Designing a minibinder against the flagellar protein FliT

The surface this binder covers is a long, mostly helical stretch of FliT, a flagellar protein from Enterobacterales. Leucines, alanines and aromatic rings make much of it hydrophobic, with scattered charges along the way and a cluster of arginines at one end. The binder is a helical miniprotein of 94 residues.

Target sequence: MLSDVKEQIQALLALNQRLSALAQQEGWEAFSEEIVEYTQRMKALCACDFSQADAVCLAQLLAEDAQLMQCIPARLATLHGEIAALRKSRQSARAYAVL

Starting binder: FLAKLQRSQAEVERLVAEFQEAVKRGDPDLFSRIKPALDAASKHHKVLAGYGMPILLTSEKVRRAAEAGDDEAVEELMEEADELLEEAEEAVND

The two are predicted to dock like this:
């Protein structure tokens, strides 16, 4: 078992928890900044050699990663609805005033 | 774009579930499942970070500008969001 791989997985799990908390607090700018390191560490993990002992914690990480990544499309769907309502209102105003 | 993000999310979840099952069985094939699951997650991350987050951040700015009553900022930010969405749609449809 390579302790470097296990440390990388543990660091990613910790970042996952931070990102999840940021999403719940709607701290999306901080989320955007911190996801950069998370993504870089995930990419670096792809280059590692894995043993059977690493498989269980890797499976845990990937499951938690998938749950975290769902936060982004969920927020986009909410914002999409809000912006569509604003766009409709502003299109009426623009047609009246300018267009 | 959102529909394609949801399909990509489902594909990642499927590959992860298959990997987890292989781990539980002690399947000698489990090592061949690691790379596909990681690659799918990495590709999904790339789309989310490269296209999803810029749209999300700009959309949050539209909402805040509307709350502040800054009509010029709302108009500018909505145009920016439209451009970002067009880029995202092109990237996921190609």
């Amino acid at each position: 078992m390579l302790s470097d791989v296990k440390e990388q997985i543990q660091a990613l799990l910790a970042l996952n928890q931070r990102l999840s908390a940021l999403a719940q607090q709607e701290g999306w700018e901080a989320f955007s900044e911190e996801i950069v390191e998370y993504t870089q560490r995930m990419k670096a993990l792809c280059a590692c050699d894995f043993s059977q002992a690493d498989a269980v914690c890797l499976a845990q990480l990937l499951a938690e990663d998938a749950q975290l990544m769902q936060c982004i499309p969920a927020r986009l769907a909410t914002l999409h609805g809000e912006i569509a309502a604003l766009r409709k209102s502003r299109q009426s105003a623009r047609a009246y005033a300018v267009l | 774009f959102l529909a394609k993000l949801q399909r990509s999310q489902a594909e990642v979840e499927r590959l992860v579930a298959e990997f987890q099952e292989a781990v539980k069985r002690g399947d000698p094939d489990l090592f061949s499942r690691i790379k596909p699951a990681l690659d799918a997650a990495s590709k999904h991350h790339k789309v989310l970070a490269g296209y999803g987050m810029p749209i999300l951040l700009t959309s949050e700015k539209v909402r805040r500008a509307a709350e502040a009553g800054d009509d010029e900022a709302v108009e500018e930010l909505m145009e920016e969001a439209d451009e970002l969405l067009e880029e995202a749609e092109e990237a996921v449809n190609d």

All structures and outcomes here come from computation, with nothing measured in an assay. Each step makes one or more swaps in the current lead, the best binder so far.

1. Binder H45, in helix 2, hydrogen-bonds to target D65. What does H45N do?

Prediction: The swap comes out ahead, and the current lead now carries N45. Histidine lies against target Y38, M42, D65 and M69. Asparagine keeps the hydrogen bond and the M69 contact, while binder E13 gains a hydrogen bond to target Q70. A smaller polar group may satisfy the aspartate while letting the neighbouring helices settle better.

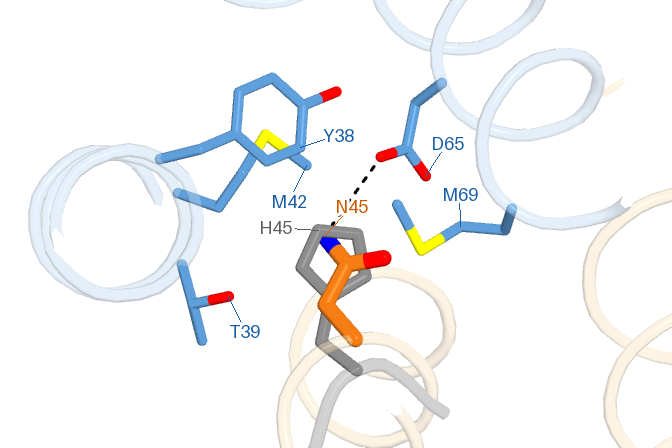
H45N, with the old side chain in gray, the new one in orange, and target Y38, T39, M42, D65 and M69 in blue. In every panel, a dashed line is a polar contact in that particular model; the text counts only contacts that most of the models share.

2. Binder K46 sits next door in helix 2. How does K46H fare?

Prediction: Modelled binding is about the same, so lysine stays. Histidine replaces a positive charge near target K43 with contacts to target T39 and K43. Any repulsion between the lysines seems to cost little.

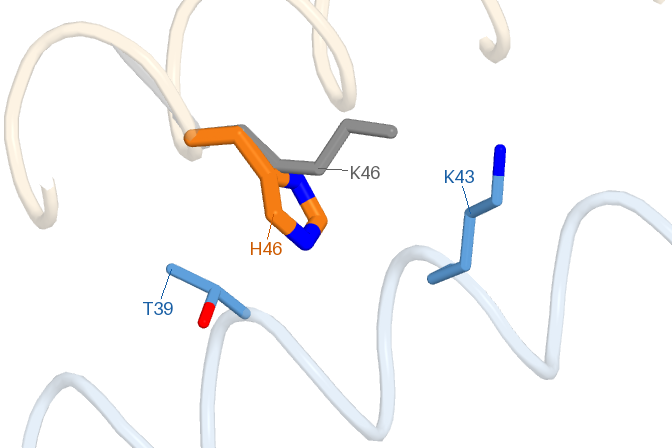
K46H beside target T39 and K43.

3. What about S32N, near the start of binder helix 2?

Prediction: It ties with the current lead and is set aside. Neither serine nor asparagine makes a lasting contact with FliT, which fits the outcome.

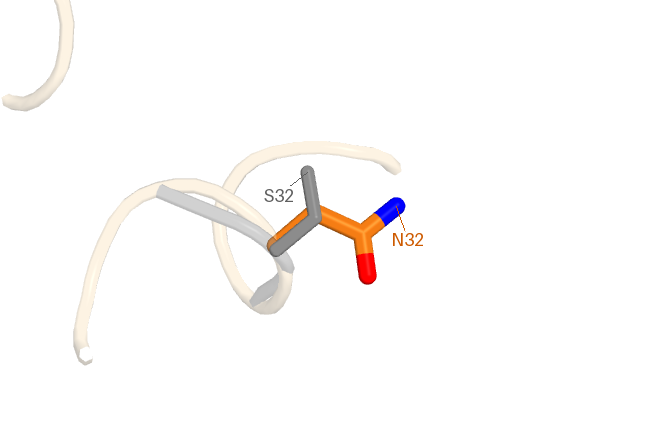
S32N, with no target residue near enough to draw.

4. Suppose A66E in binder helix 2 comes with D71Q in helix 3. What follows?

Prediction: The pair leaves expected binding about level and is not kept. Glutamate rests against target L86, as alanine does. Glutamine turns a salt bridge to target R90 into a hydrogen bond, so a neutral polar partner may be enough for that arginine.

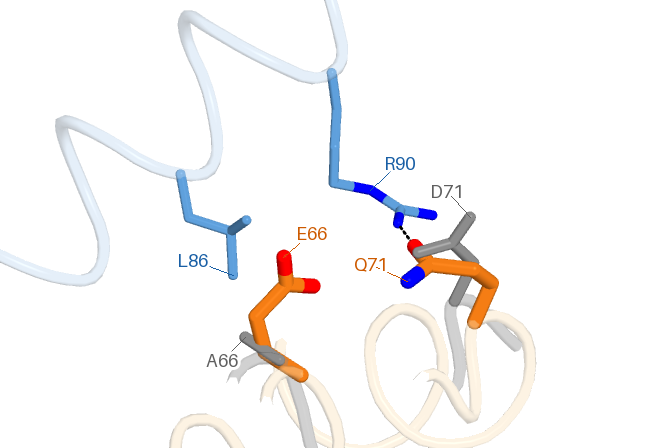
D71Q and A66E with target L86 and R90.

5. What happens with F19V in binder helix 1 together with K46R?

Prediction: Little changes, and the current lead stands. The phenylalanine ring spans target A55, L58, A59 and L62, whereas valine reaches only A59. Arginine lies alongside target K43. Other contacts shift, and a new hydrogen bond from binder Q20 to the backbone of target A59 may offset the losses.

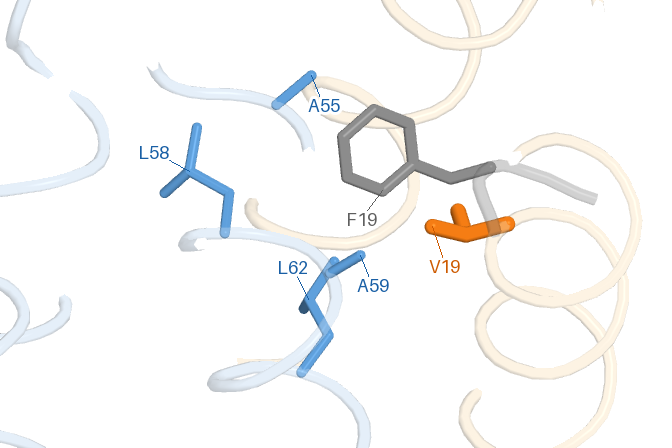
F19V with target A55, L58, A59 and L62.

6. And if that ring is cut back to a methyl group, with F19A alone?

Prediction: Computed binding holds steady, and F19 is retained. Alanine has no persistent target contact, but binder L38 now meets target L62 and binder F31 meets target F50. Neighbours appear able to cover for the ring, so a well-connected residue need not be essential.

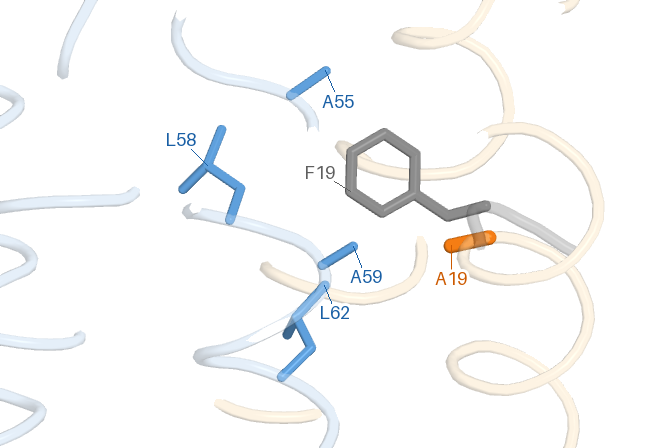
F19A with target A55, L58, A59 and L62.

7. Binder L56, in helix 2, nestles among target W28, I72, R75, L76 and L79. How does L56F do there?

Prediction: It is predicted to diminish binding, so leucine stays. The ring loses target I72 while keeping the other neighbours, and binder E13 loses its hydrogen bond to target Q70. Both side chains are hydrophobic, which suggests a problem of shape: a broad, flat ring may fit less snugly than a branched chain.

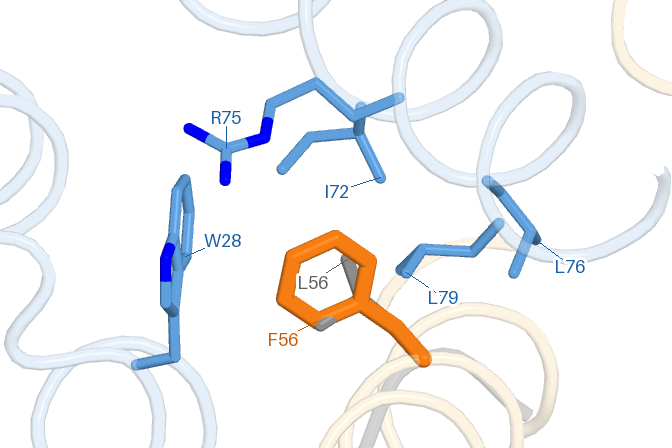
L56F among target W28, I72, R75, L76 and L79.

8. What comes of pairing S32N with the charge reversal K43D, both in binder helix 2?

Prediction: The pair is predicted to boost binding, and both swaps join the current lead. Neither old residue has a steady target contact. Now binder N32 grazes target F50, binder D43 just reaches target K43, and helix 1 adds contacts with target A63, M69 and P73. Since S32N alone makes no difference, K43D is the likely contributor, possibly with help from its partner. An acid plausibly suits the nearby target lysine better than another positive charge does.

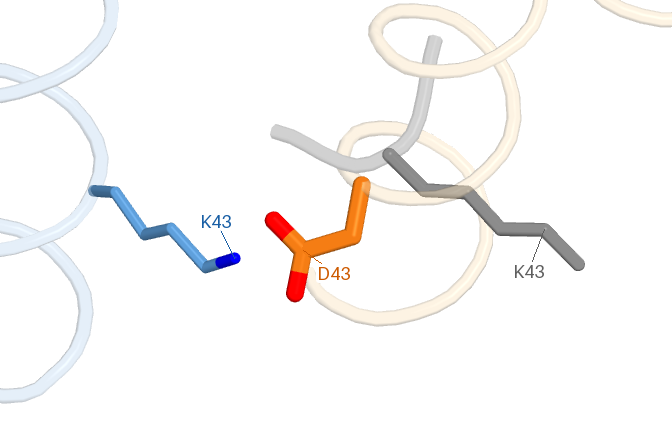
The binder's K43D beside the target's K43.

9. In the current lead, binder K46 now forms a salt bridge with target D65. What does K46H do here, alongside A17G in helix 1?

Prediction: The result is a draw, and neither swap is kept. Histidine preserves lysine's contacts with target T39 and M69, adds target Y38, and hydrogen-bonds to target T39 and D65. Binder D43 also gains a salt bridge to target K43, so the trade may simply be even. Binder position 17 stays clear of FliT.

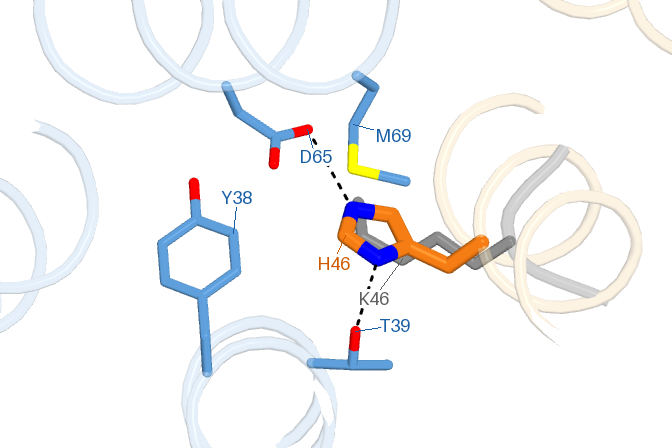
K46H with target Y38, T39, D65 and M69.

10. What if K46H comes instead with N93S, in the binder's tail?

Prediction: Expected binding hardly moves, and the current lead remains. Histidine again exchanges the salt bridge for hydrogen bonds to target T39 and D65. Binder position 93 has no lasting contact in either form.

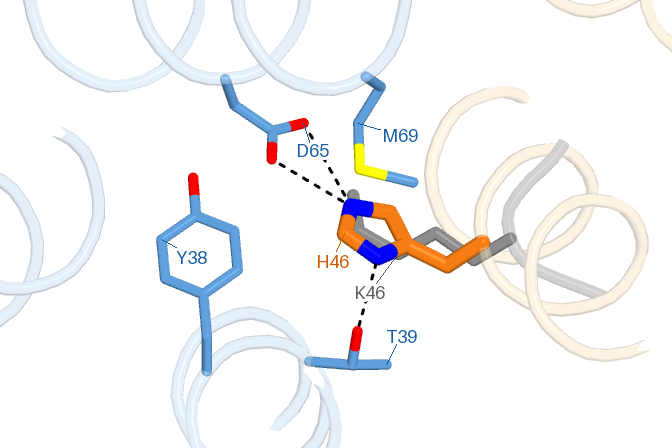
K46H near target Y38, T39, D65 and M69.

11. L85E puts a charge in place of a hydrophobic side chain in binder helix 3. What is the effect?

Prediction: The designs finish level, and leucine is kept. Neither residue engages FliT. That says little about the binder's own stability, which is a separate question.

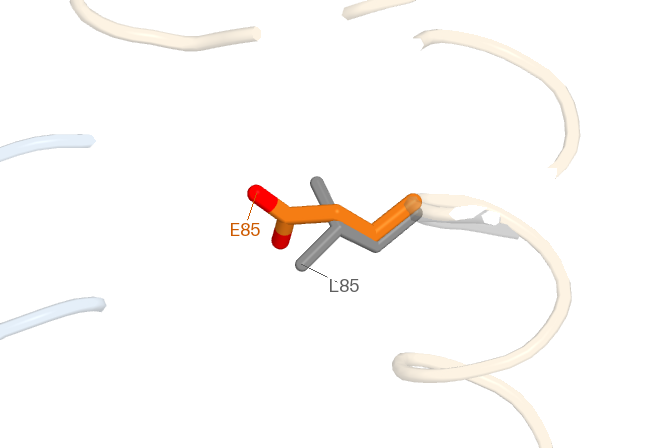
L85E, with no target residue within drawing range.

12. How does A37Q, a longer polar side chain in binder helix 2, compare?

Prediction: It matches the current lead and is not adopted. Like alanine, glutamine finds no steady partner. Binder P28 loses touch with target Q52 at no apparent cost.

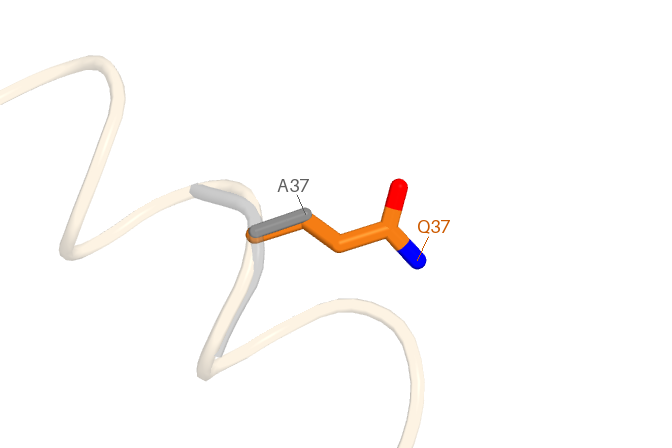
A37Q, with no target residue close enough to show.

13. What does K46H do by itself in the current lead?

Prediction: Modelled binding is essentially unchanged, and lysine stays. The hydrogen bonds to target T39 and D65 return, as does the salt bridge from binder D43 to target K43. With no second swap involved, histidine looks like an equal substitute.

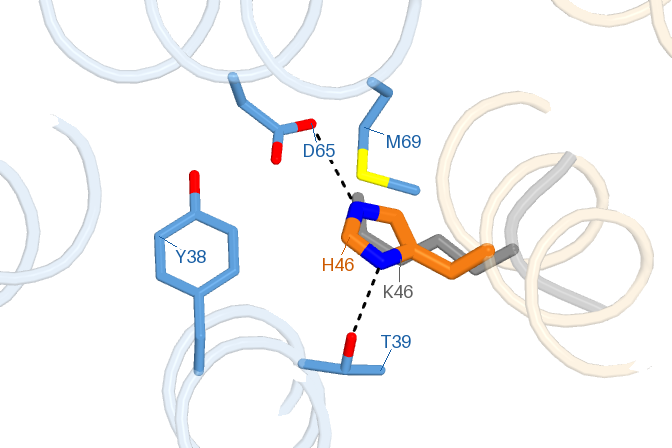
K46H and target Y38, T39, D65 and M69.

14. Binder K35, in helix 2, lies against target F50. What happens with K35L?

Prediction: This swap comes out behind and is dropped. Leucine keeps target F50 and adds target L58, but its side chain cannot replace lysine's hydrogen bond to the backbone of target C46. That polar anchor seems worth more than the added hydrophobic contact, even with new hydrogen bonds forming nearby.

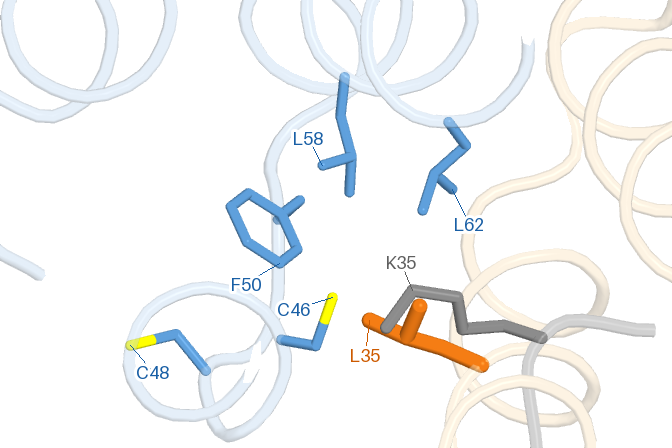
K35L with target C46, C48, F50, L58 and L62.

15. What about V12L in binder helix 1 combined with K46T?

Prediction: Together they are predicted to diminish binding, and both are discarded. Leucine meets target A66 more fully than valine does. Threonine touches target K43 but gives up target T39, M69 and the D65 salt bridge. Histidine keeps those partners and is tolerated, so threonine's short reach is a plausible cause, although V12L cannot be cleared.

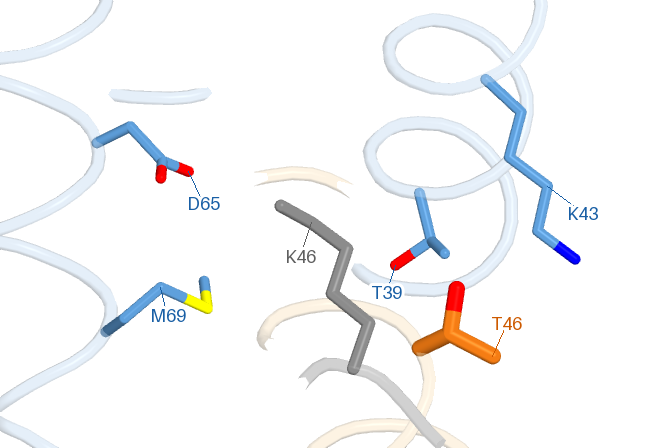
K46T with target T39, K43, D65 and M69.

16. What does shortening binder L57, in helix 2, with L57V bring?

Prediction: There is no real shift, so L57 remains. Leucine leans on target W28 and S32, while valine only skims these and target E29. Close packing here appears to be optional.

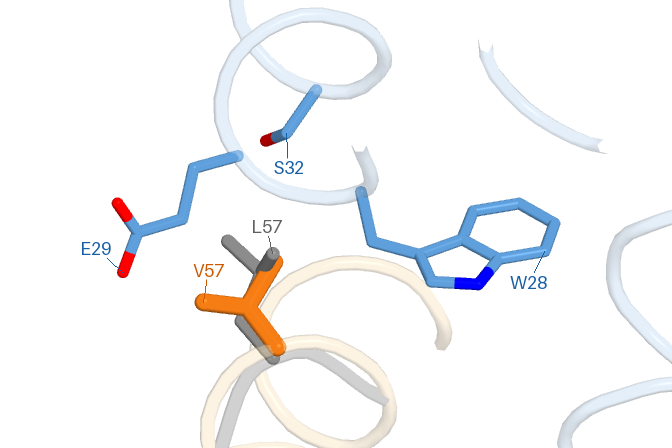
L57V with target W28, E29 and S32.

17. Binder I55, also in helix 2, meets target L76. How does I55R turn out?

Prediction: It comes out far behind, and isoleucine stays. Arginine still touches target L76, but helix 1 loses contacts with target A63, M69 and P73 while gaining others. A long, charged side chain against a leucine probably pays to shed water, and may also shift how the binder sits.

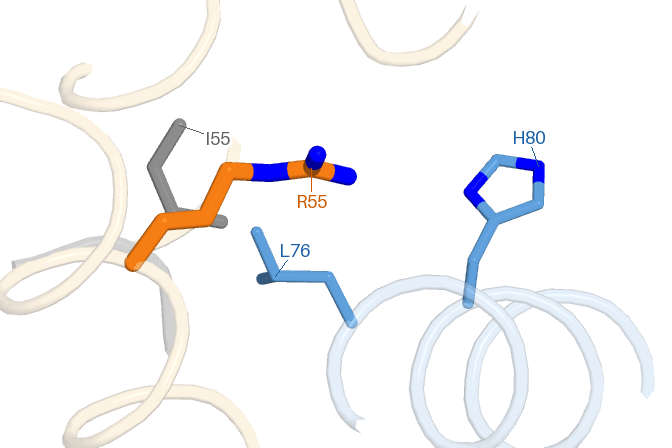
I55R beside target L76 and H80.

18. What follows from P28S, at the start of binder helix 2?

Prediction: Computed binding is much as before, and proline is retained. Its contact with target Q52 fades to a light touch with serine, suggesting that this contact contributes little.

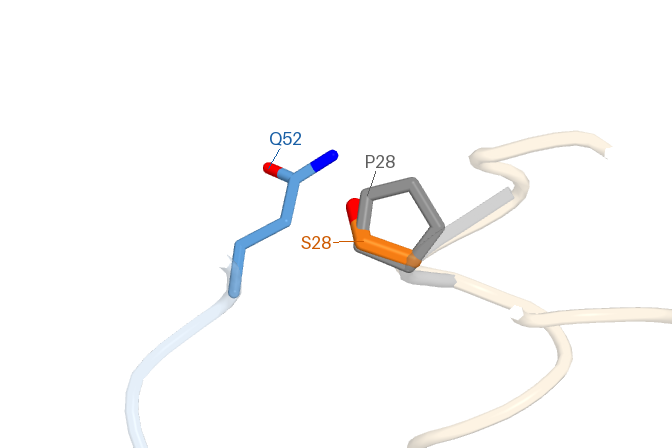
P28S beside target Q52.

19. What do the aromatic swaps F19W in binder helix 1 and R63Y in helix 2 do together?

Prediction: They are predicted to diminish binding sharply, and neither is kept. Tryptophan holds target A59 and L62 and trades target F50 for A55 and L58. Tyrosine meets target E82 but forfeits arginine's salt bridge to target E26. Either the extra bulk or the lost charge pair could be responsible, since neither swap is tried alone.

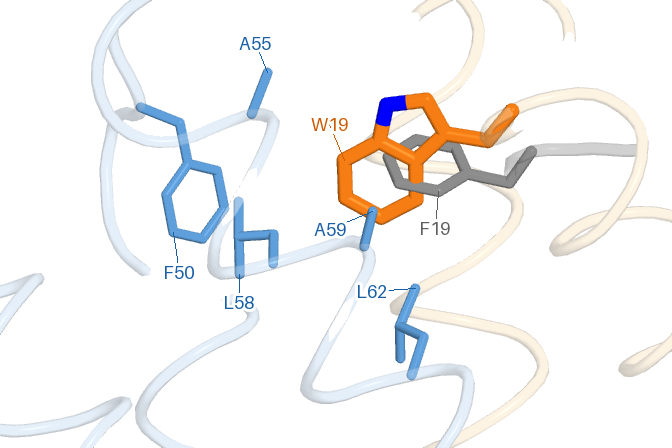
F19W with target F50, A55, L58, A59 and L62.

The best design overall is the one from step 8, carrying S32N, K43D and H45N. It comes out far ahead of the start in the prediction, and its interface is modelled with confidence.

Final binder: FLAKLQRSQAEVERLVAEFQEAVKRGDPDLFNRIKPALDAASDHNKVLAGYGMPILLTSEKVRRAAEAGDDEAVEELMEEADELLEEAEEAVND

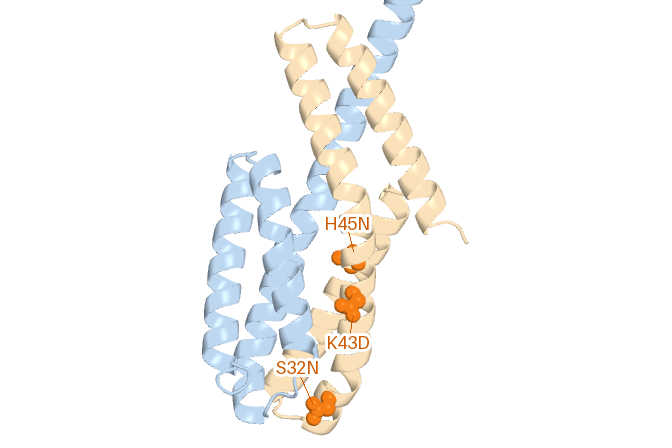
The whole final complex, with FliT in pale blue, the binder in pale orange, and side chains that differ from the start as orange spheres.

So what does FliT want from a binder? The predictions favor branched hydrophobic side chains at binder positions 55 and 56, against the patch around target L76. They also favor well-placed polar groups along binder helix 2: lysine at 35 for the backbone of target C46, asparagine at 45, lysine or histidine at 46 to reach target D65, and probably an acid at 43 near target K43. In the model, the acids of helix 3 pair with target R87, R90 and R94, though glutamine appears acceptable at binder position 71. Binder positions 19, 28 and 57 tolerate smaller side chains.

The predictions argue against arginine at binder position 55 in particular, and against phenylalanine at 56 and leucine at 35. They also disfavor V12L with K46T and, more strongly, F19W with R63Y, though those warnings apply only to the pairs.